# Tuning a minibinder against a bacterial lipopolysaccharide galactosyl transferase

The target is bacterial lipopolysaccharide 1,6-galactosyl transferase, possibly just one domain of it: MKIAFIGEAVSGFGGMETVISNVIYTFENSSPKINCEMFFFCRNDKMDKAWLKEIKYAQSFSNIKLSFLRRAKHVYNFSQWLKETSPDIVICIDVISCLYANKARKKSGKQFTIFSWPHFSLDHKKHAECITYADYHLAISSGIKEQMMARGISAQKY

The starting design is a 63-residue minibinder: NERIELLQQNQRLLRLGGRMAILIAHMYFMIAKAKLDRSPDHPDADEIRRMIARGDRLMEAAQ

Here is the predicted structure of the unmutated complex.
């Protein structure tokens, strides 16, 4: 089985990076092994990569001023990577990545399951509505679970 | 079976690691649920359903 973890560029110094690294380590050391890769949606090549250590990763670069076009380039680049990588599952570490995964799944013709895995409150998150592009949801707290329910997500999906 | 062994190992992790072990156990069960929803007629579907139900009980007991 192969899982892709996807998101926008991260600082490299947060608690989220530590959690992601521990999850990937556990999956890759499981029996049977789960192969994990990361994919990042970046404006430029300035993202800190030291925290990734041995984690296999790729990046999409898009710095187009118009957000619609910038995002269309990310969807295209991700769809090409999906054709090459063929993950069984895509886990989105932020809300906008759910949109990218949903659109790139259609464009790539691949058949993978999309999970949202929000690490922050949805109530103050720009583009929080994008979480509904995922098929299932990983609620890290009762607070996020309640926010998902309030957004109309079915109970069997979180 | 391999799924049962993973559930037992996750129970040990819950005793030792707390929140991280609960998160990982939740991810394993959600992945299993998603696989079953994609392939409801899988030859092992009933065993997978039993594993999911046991895992849900273990996760409830750990909270």
């Amino acid at each position: 089985m192969k899982i892709a973890f996807i998101g926008e560029a991260v600082s490299g110094f947060g608690g989220m990076e530590t959690v992601i690294s521990n999850v990937i380590y556990t999956f890759e050391n499981s029996s049977p092994k789960i192969n994990c890769e990361m994919f990042f949606f970046c404006r430029n090549d300035k993202m800190d990569k030291a925290w990734l250590k041995e984690i296999k990763y790729a990046q999409s670069f898009s710095n187009i001023k118009l957000s619609f076009l910038r995002r269309a380039k990310h969807v295209y680049n991700f769809s090409q990577w999906l054709k090459e990588t063929s993950p069984d599952i895509v886990i989105c570490i932020d809300v906008i990545s759910c949109l990218y995964a949903n659109k790139a799944r259609k464009k790539s013709g691949k058949q993978f399951t999309i999970f949202s895995w929000p690490h922050f409150s949805l109530d103050h998150k720009k583009h929080a509505e994008c979480i509904t592009y995922a098929d299932y949801h990983l609620a890290i707290s009762s607070g996020i679970k309640e926010q998902m329910m309030a957004r109309g997500i079915s109970a069997q999906k979180y | 079976n391999e799924r049962i062994e993973l559930l037992q190992q996750n129970q040990r992790l819950l005793r030792l690691g707390g929140r991280m072990a609960i998160l990982i156990a939740h991810m394993y069960f959600m992945i299993a649920k998603a696989k079953l929803d994609r392939s409801p007629d899988h030859p092992d579907a009933d065993e997978i359903r039993r594993m999911i139900a046991r895992g849900d009980r273990l996760m409830e007991a750990a909270q």

The site is largely hydrophobic. From the binder's second helix, Met27, Met30 and Ile31 settle against a patch that includes target Val23, Phe27, Phe115, Trp117 and Leu138. Binder Met20 lies at one end of this interface, and at the other, binder Asp37 hydrogen-bonds to target Tyr136.

All structures and binding outcomes here are computed, not measured. Each mutant is compared with the parent sequence, meaning the best design so far.

## Y28E + A34S

Here's the takeaway for Y28E + A34S: predicted binding holds steady. Binder Glu28 only grazes target Phe27, where tyrosine packed, while Ser34 keeps alanine's contacts with target Phe115 and Tyr136. Binder Arg38 gains a hydrogen bond to target Thr113. The ring at 28 seems dispensable, though the parent sequence stays.

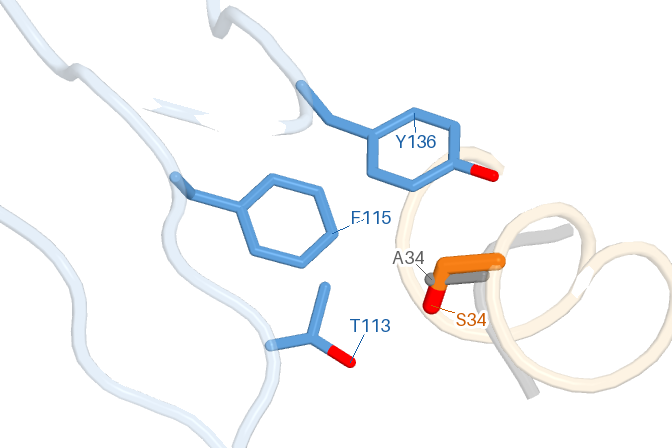
A34S beside target Thr113, Phe115 and Tyr136, with the old side chain gray, the new one orange and target residues blue. These views use one predicted model apiece and draw its polar contacts as dashes; only those that persist from model to model count as bonds in the text.

## M20Q + M27V

M20Q + M27V is predicted to be very unfavorable for binding. The mutant cannot be placed reliably. In the parent, binder Met20 touches target Val19 and Asn22, and Met27 reaches Val23, Phe27, Trp117 and Leu138. Glutamine adds polarity and valine lacks methionine's reach, so either could be responsible.

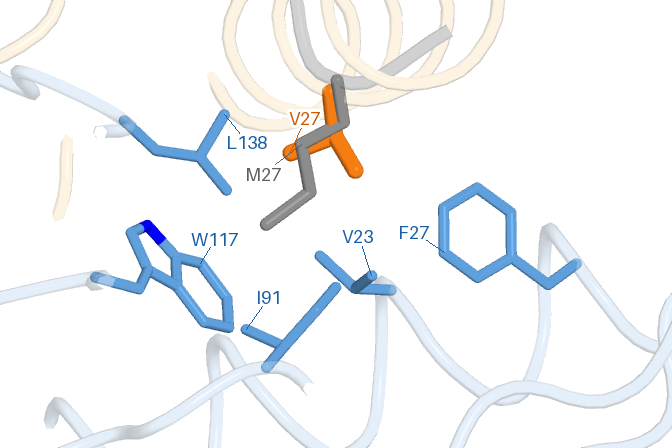
M27V with target Val23, Phe27, Trp117 and Leu138.

## L23I + M30A + A34V

According to the prediction, this variant binds worse than the parent sequence. Its pose is uncertain. Binder Leu23 had rested on target Trp117, and Ala34 on Phe115 and Tyr136. My main suspect is M30A, which removes most of a side chain lying against target Phe115, Tyr136, Leu138 and Tyr158.

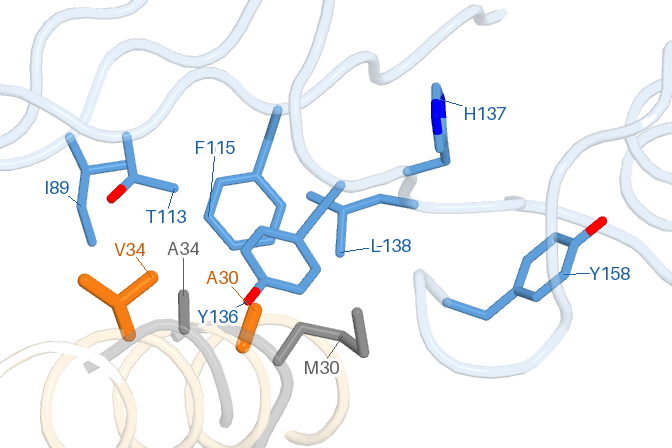
M30A and A34V near target Phe115, Tyr136, Leu138 and Tyr158.

## E2Y + K35L + D37E

Honestly, this mutant looks like a big improvement in predicted binding. Binder Leu35 packs against target Met1, which lysine hardly reached. Glu37, one carbon longer than aspartate, keeps the hydrogen bond to target Tyr136, packs against it and adds a salt bridge to Lys157. Binder Tyr2 has no stable contact.

Better hydrophobic cover and charge pairing are both plausible causes, but the substitutions arrive together. All three enter the parent sequence.

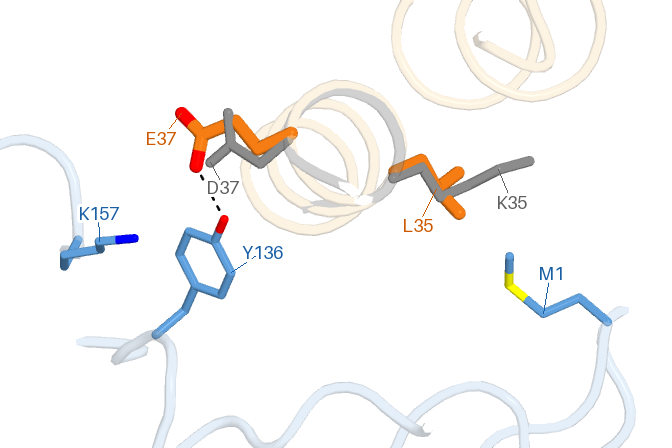
D37E and K35L with target Met1, Tyr136 and Lys157.

## L23E + H26R + M27P

When these substitutions enter the parent sequence, predicted binding is greatly weakened. No dependable pose emerges. L23E puts a charge where leucine now touches target Ile140, and H26R replaces a histidine that only skims the target. M27P removes a central hydrophobic contact and probably distorts the helix, since proline lacks a backbone NH.

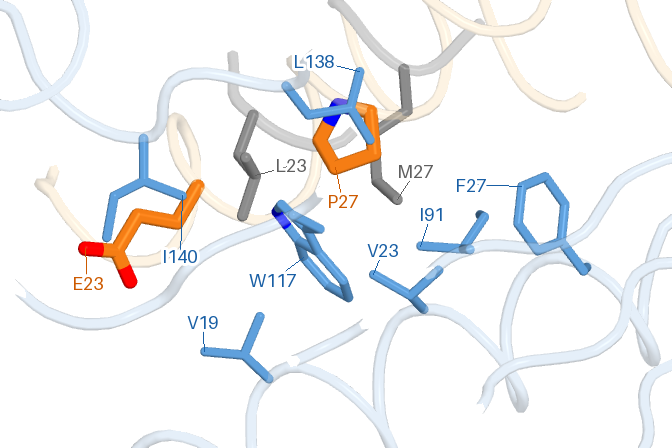
M27P and L23E near target Val23, Phe27, Trp117 and Ile140.

## H26R + M27P

Here's the takeaway for H26R + M27P: predicted binding deteriorates sharply. The pose remains unresolved even with binder Leu23 intact, so L23E is not needed for the damage. Proline in mid-helix is the likelier cause, although this pair cannot separate it from the arginine.

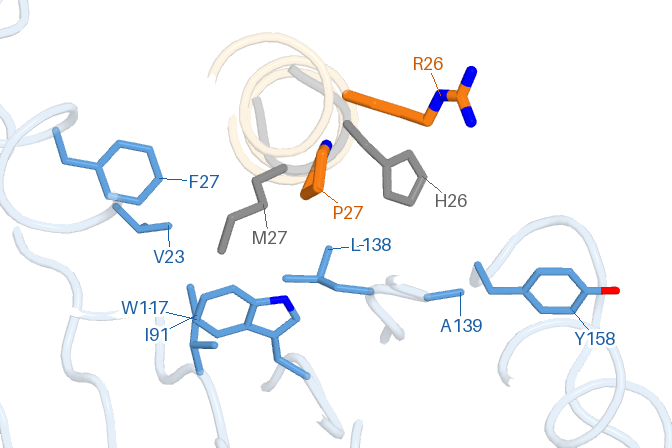
M27P and H26R near target Phe27, Trp117, Ala139 and Tyr158.

## F29L + L36I

F29L + L36I is favorable for predicted binding. Neither position holds a steady target contact, before or after. Elsewhere, binder Tyr2 now meets target Met1 and Glu5 meets Pro32, while binder Lys33 and Arg38 lose backbone hydrogen bonds to target Gln156 and Asp88, respectively. The helices may settle differently, but the contacts don't clearly explain the gain. Both substitutions are kept.

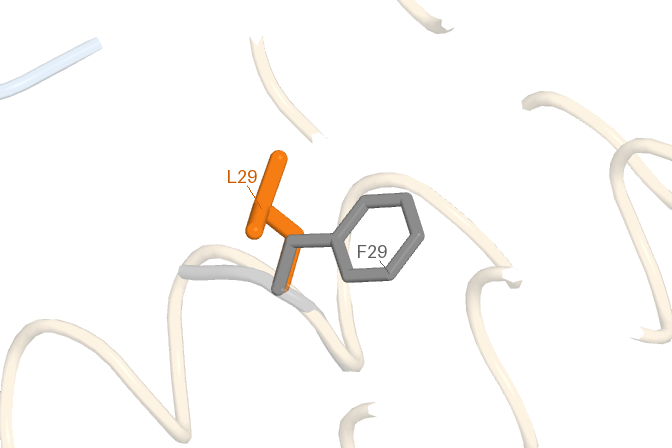
F29L, with no target residue close enough to draw.

## Y28L + K33W + R38T

According to the prediction, this variant binds less well than the parent sequence. Binder Leu28 still touches target Phe27, and Trp33 adds packing on target Tyr136 and Gln156 plus a backbone hydrogen bond to the latter. However, Thr38 loses arginine's hydrogen bond to the target Gln111 backbone, and binder Ile31 slips off Phe27. Those losses may outweigh the added aromatic surface.

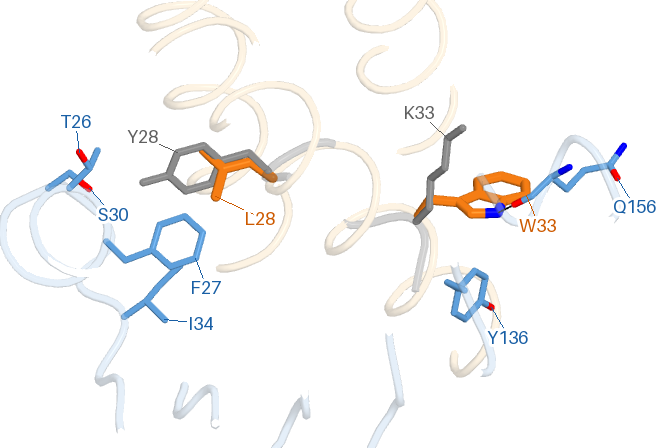
Y28L and K33W near target Phe27, Tyr136 and Gln156.

## Q9K + H26M + R38W

Honestly, this mutant looks like a long step backward in the prediction. It has no trustworthy pose. Binder Gln9 and Arg38 had hydrogen-bonded to the backbones of target Ser31 and Gln111, while His26 made little contact. Swapping a flexible arginine for rigid tryptophan may suit that polar edge poorly, but the blame could be shared.

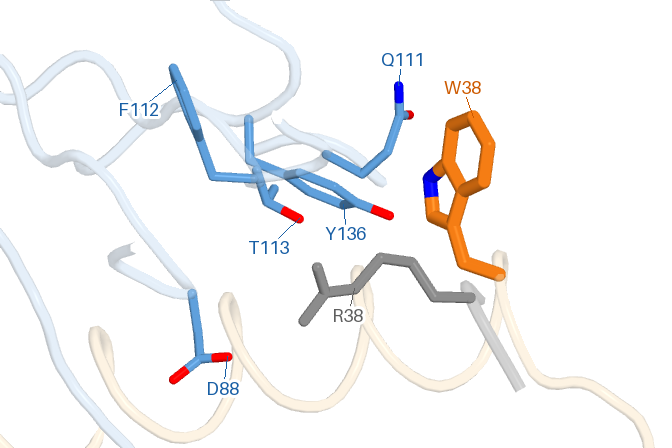
R38W, laid onto the earlier design's pose, near target Asp88, Gln111 and Thr113.

## Q9M + A34E

When Q9M + A34E is introduced, predicted binding is essentially unchanged. Binder Met9 trades the hydrogen bond to target Ser31 for packing on Ser30. Glu34 retains target Phe115 and Tyr136 and adds a hydrogen bond to Thr113. Position 34 apparently has room for a longer polar side chain, but neither substitution is kept.

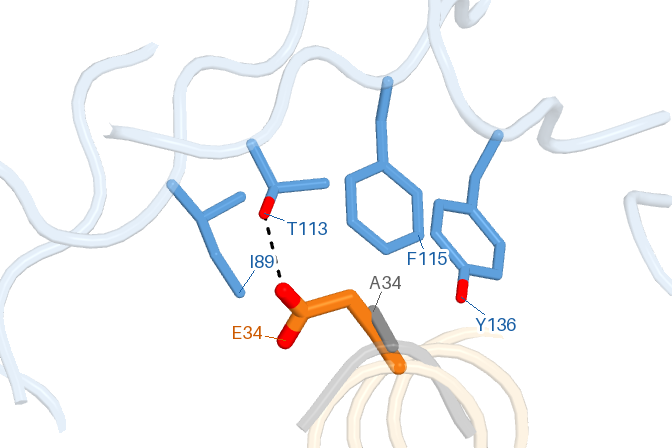
A34E with target Thr113, Phe115 and Tyr136.

## E5Q + A34P + L35V

Here's the takeaway for this mutant: predicted binding falls steeply. Its placement is unclear. In the parent, binder Glu5 hydrogen-bonds to target Ser31, Ala34 sits on Phe115 and Tyr136, and Leu35 now just brushes Met1. Proline followed by beta-branched valine could well disrupt the binding helix.

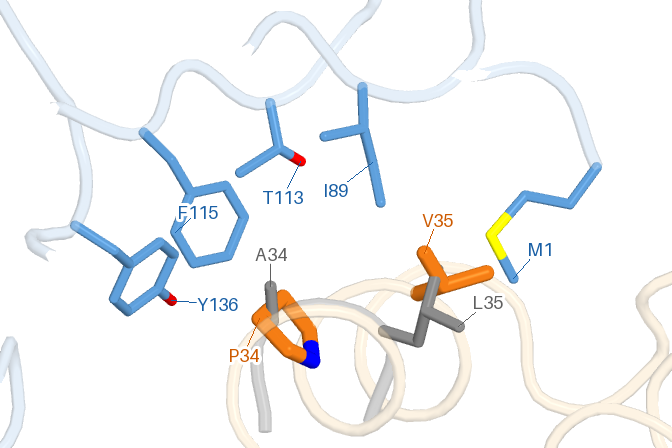
A34P and L35V near target Met1, Phe115 and Tyr136.

## Y2F + I24A + A34V

Y2F + I24A + A34V is predicted to be neutral for binding. Binder Phe2 keeps target Met1 and Pro32, suggesting the hydroxyl matters little. Ala24 loses target Val23 and Thr26, while Val34 adds Thr113 to its neighbors. A loss and a gain may cancel. The parent stays, and A34V now seems less likely to explain the earlier L23I + M30A + A34V result.

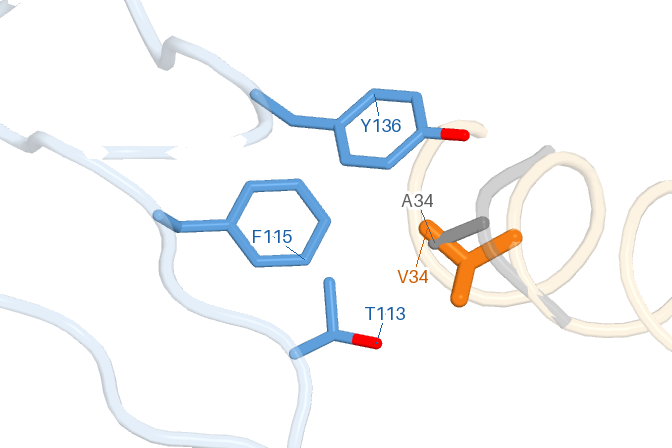
A34V with target Thr113, Phe115 and Tyr136.

## H26Q + M27F + M30E

According to the prediction, this variant binds far worse than the parent sequence. Binder Gln26 gains a hydrogen bond to the target Ala139 backbone, and the new ring at 27 reaches further, to target Phe5 and Ile91. But Glu30 retains only target Leu138, losing Phe115, Lys157 and Tyr158, and binder Glu37's salt bridge disappears. A carboxylate on this hydrophobic patch probably costs more than the extra packing repays.

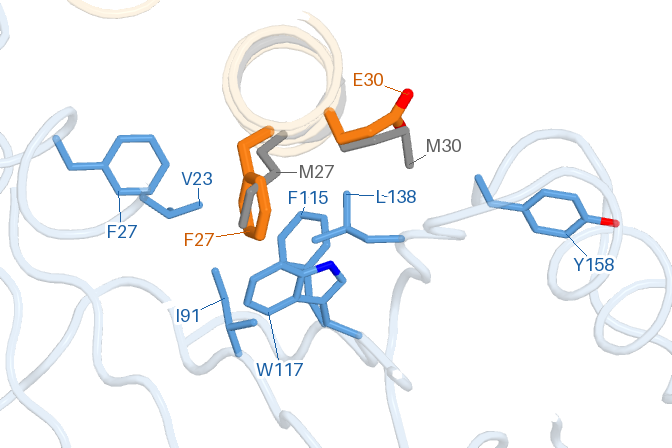
M27F and M30E among target Phe27, Ile91, Phe115 and Leu138.

## Y2W + K33L

Honestly, Y2W + K33L looks like a major setback for predicted binding. Binder Trp2 keeps target Met1 and Pro32 and adds Ile34. Binder Leu33 packs on target Tyr136, which lysine scarcely touched, while Met30 loses target Lys157. These contacts don't explain so large a drop.

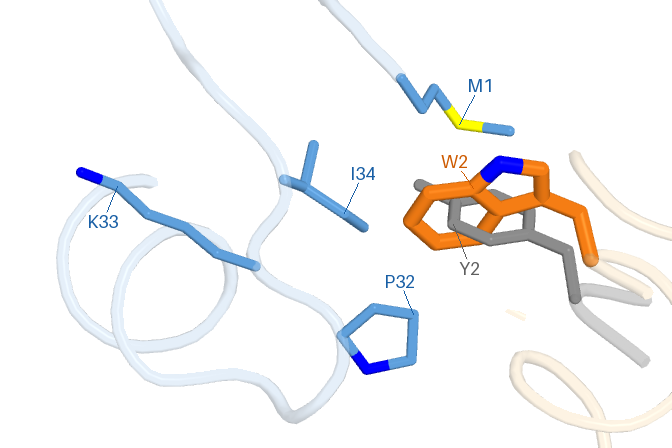
Y2W beside target Met1, Pro32 and Ile34.

## M20L + Y28F + A34E

When these substitutions are introduced, predicted binding is much weaker. The model finds no convincing arrangement. A34E was tolerated alongside Q9M, which shifts suspicion to the others. Y28F preserves the ring that met target Phe27, so I lean toward M20L: branched leucine may fit target Val19 and Asn22 less well than flexible methionine.

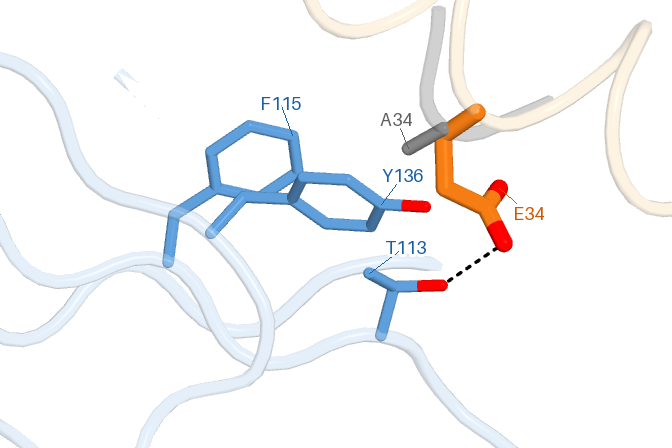
A34E beside target Thr113, Phe115 and Tyr136.

## R3I + H26R

Here's the takeaway for R3I + H26R: predicted binding improves. Where histidine barely reached target Ala139 and Tyr158, the longer Arg26 hydrogen-bonds to the Tyr158 backbone. Binder position 3 makes no lasting contact either way, and Gln9 gains packing on target Ser31.

The new bond is the natural explanation, though R3I could help indirectly. This also points to proline as the problem in H26R + M27P. Both substitutions join the parent sequence.

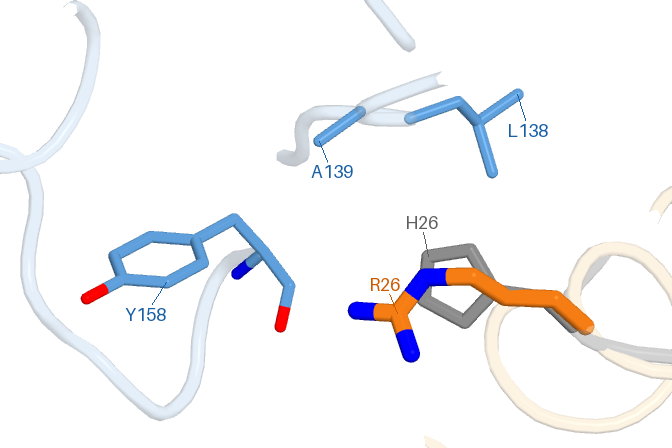
H26R with target Leu138, Ala139 and Tyr158.

## M27L + M30E

M27L + M30E is strongly unfavorable for predicted binding. Binder Leu27 holds target Val23, Phe27 and Trp117 but misses Leu138. Glu30 again keeps only Leu138, and binder Glu37's salt bridge and Arg38's bond to target Gln111 both go. A similar loss with a different residue at 27 strengthens the case against M30E without isolating it.

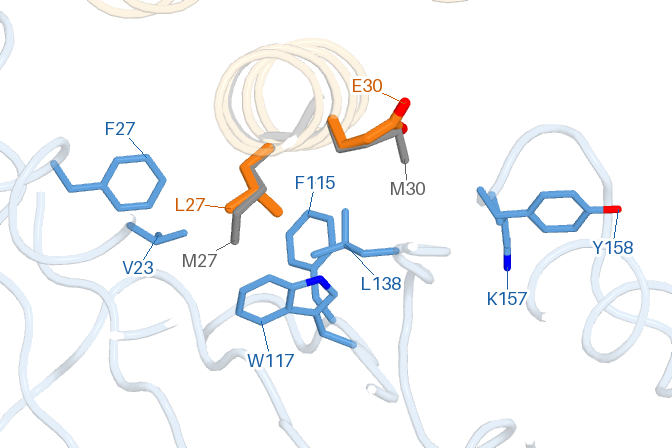
M27L and M30E among target Phe27, Phe115, Trp117 and Leu138.

## E5D + Y28Q + E37F

According to the prediction, this variant binds much worse than the parent sequence. Binder Phe37 rests on target Gln156 but cannot replace glutamate's bonds to Tyr136 and Lys157. The shorter Asp5 loses the hydrogen bond to target Ser31, while Gln28 still touches target Phe27. The pose shifts, with binder Tyr2 and Leu6 leaving target Pro32. Losing polar anchors on both helices plausibly lets the binder slide.

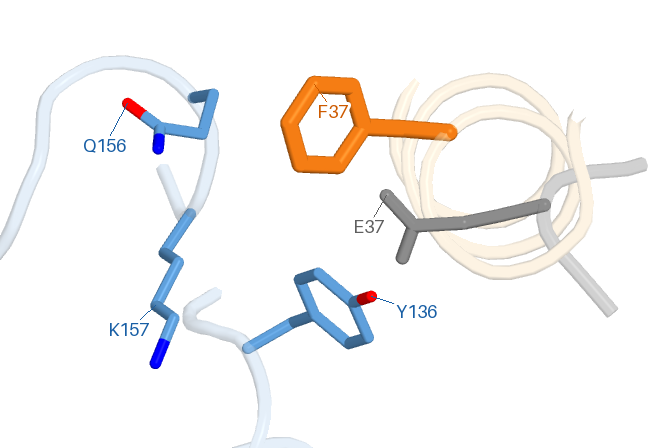
E37F near target Tyr136, Gln156 and Lys157.

## What this target wants from a binder

The best design carries E2Y + R3I + H26R + F29L + K35L + L36I + D37E and is predicted to bind far better than the start, with a confidently modelled interface: NYIIELLQQNQRLLRLGGRMAILIARMYLMIAKALIERSPDHPDADEIRRMIARGDRLMEAAQ

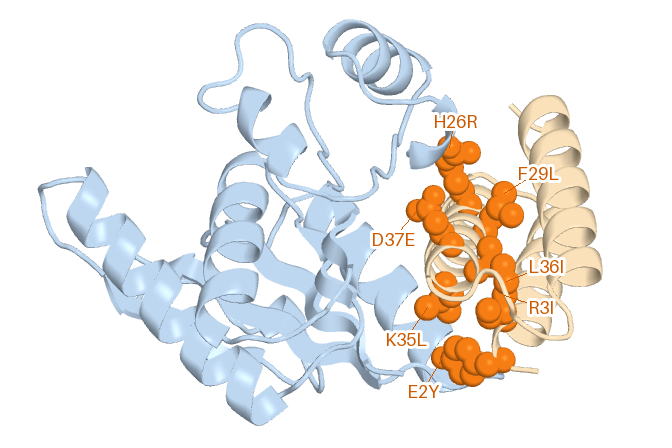
The final complex, with the target pale blue, the binder pale orange and side chains that differ from the start as orange spheres.

The predictions favor an unbroken second helix with a flexible hydrophobic center: binder Met27 and Met30, flanked by Met20 and Ile31, covering the target from Val19 and Phe27 across to Phe115 and Leu138. Every mutant that replaces one of those methionines fares worse, though always alongside other substitutions.

Around that center, they favor long polar side chains: binder Glu37 for target Tyr136 and Lys157, Arg26 for the Tyr158 backbone, and Arg38 for Gln111 and Thr113. Binder Leu35 and Tyr2 cover target Met1, while Glu5 and Leu6 hold the Ser31–Pro32 loop. Binder position 34 looks permissive, accepting alanine, serine, valine or glutamate in some combinations.

The predictions argue against proline in the binding helix, a charged or tiny residue at binder position 30, and trading the polar anchors at 37 and 38 for aromatic bulk.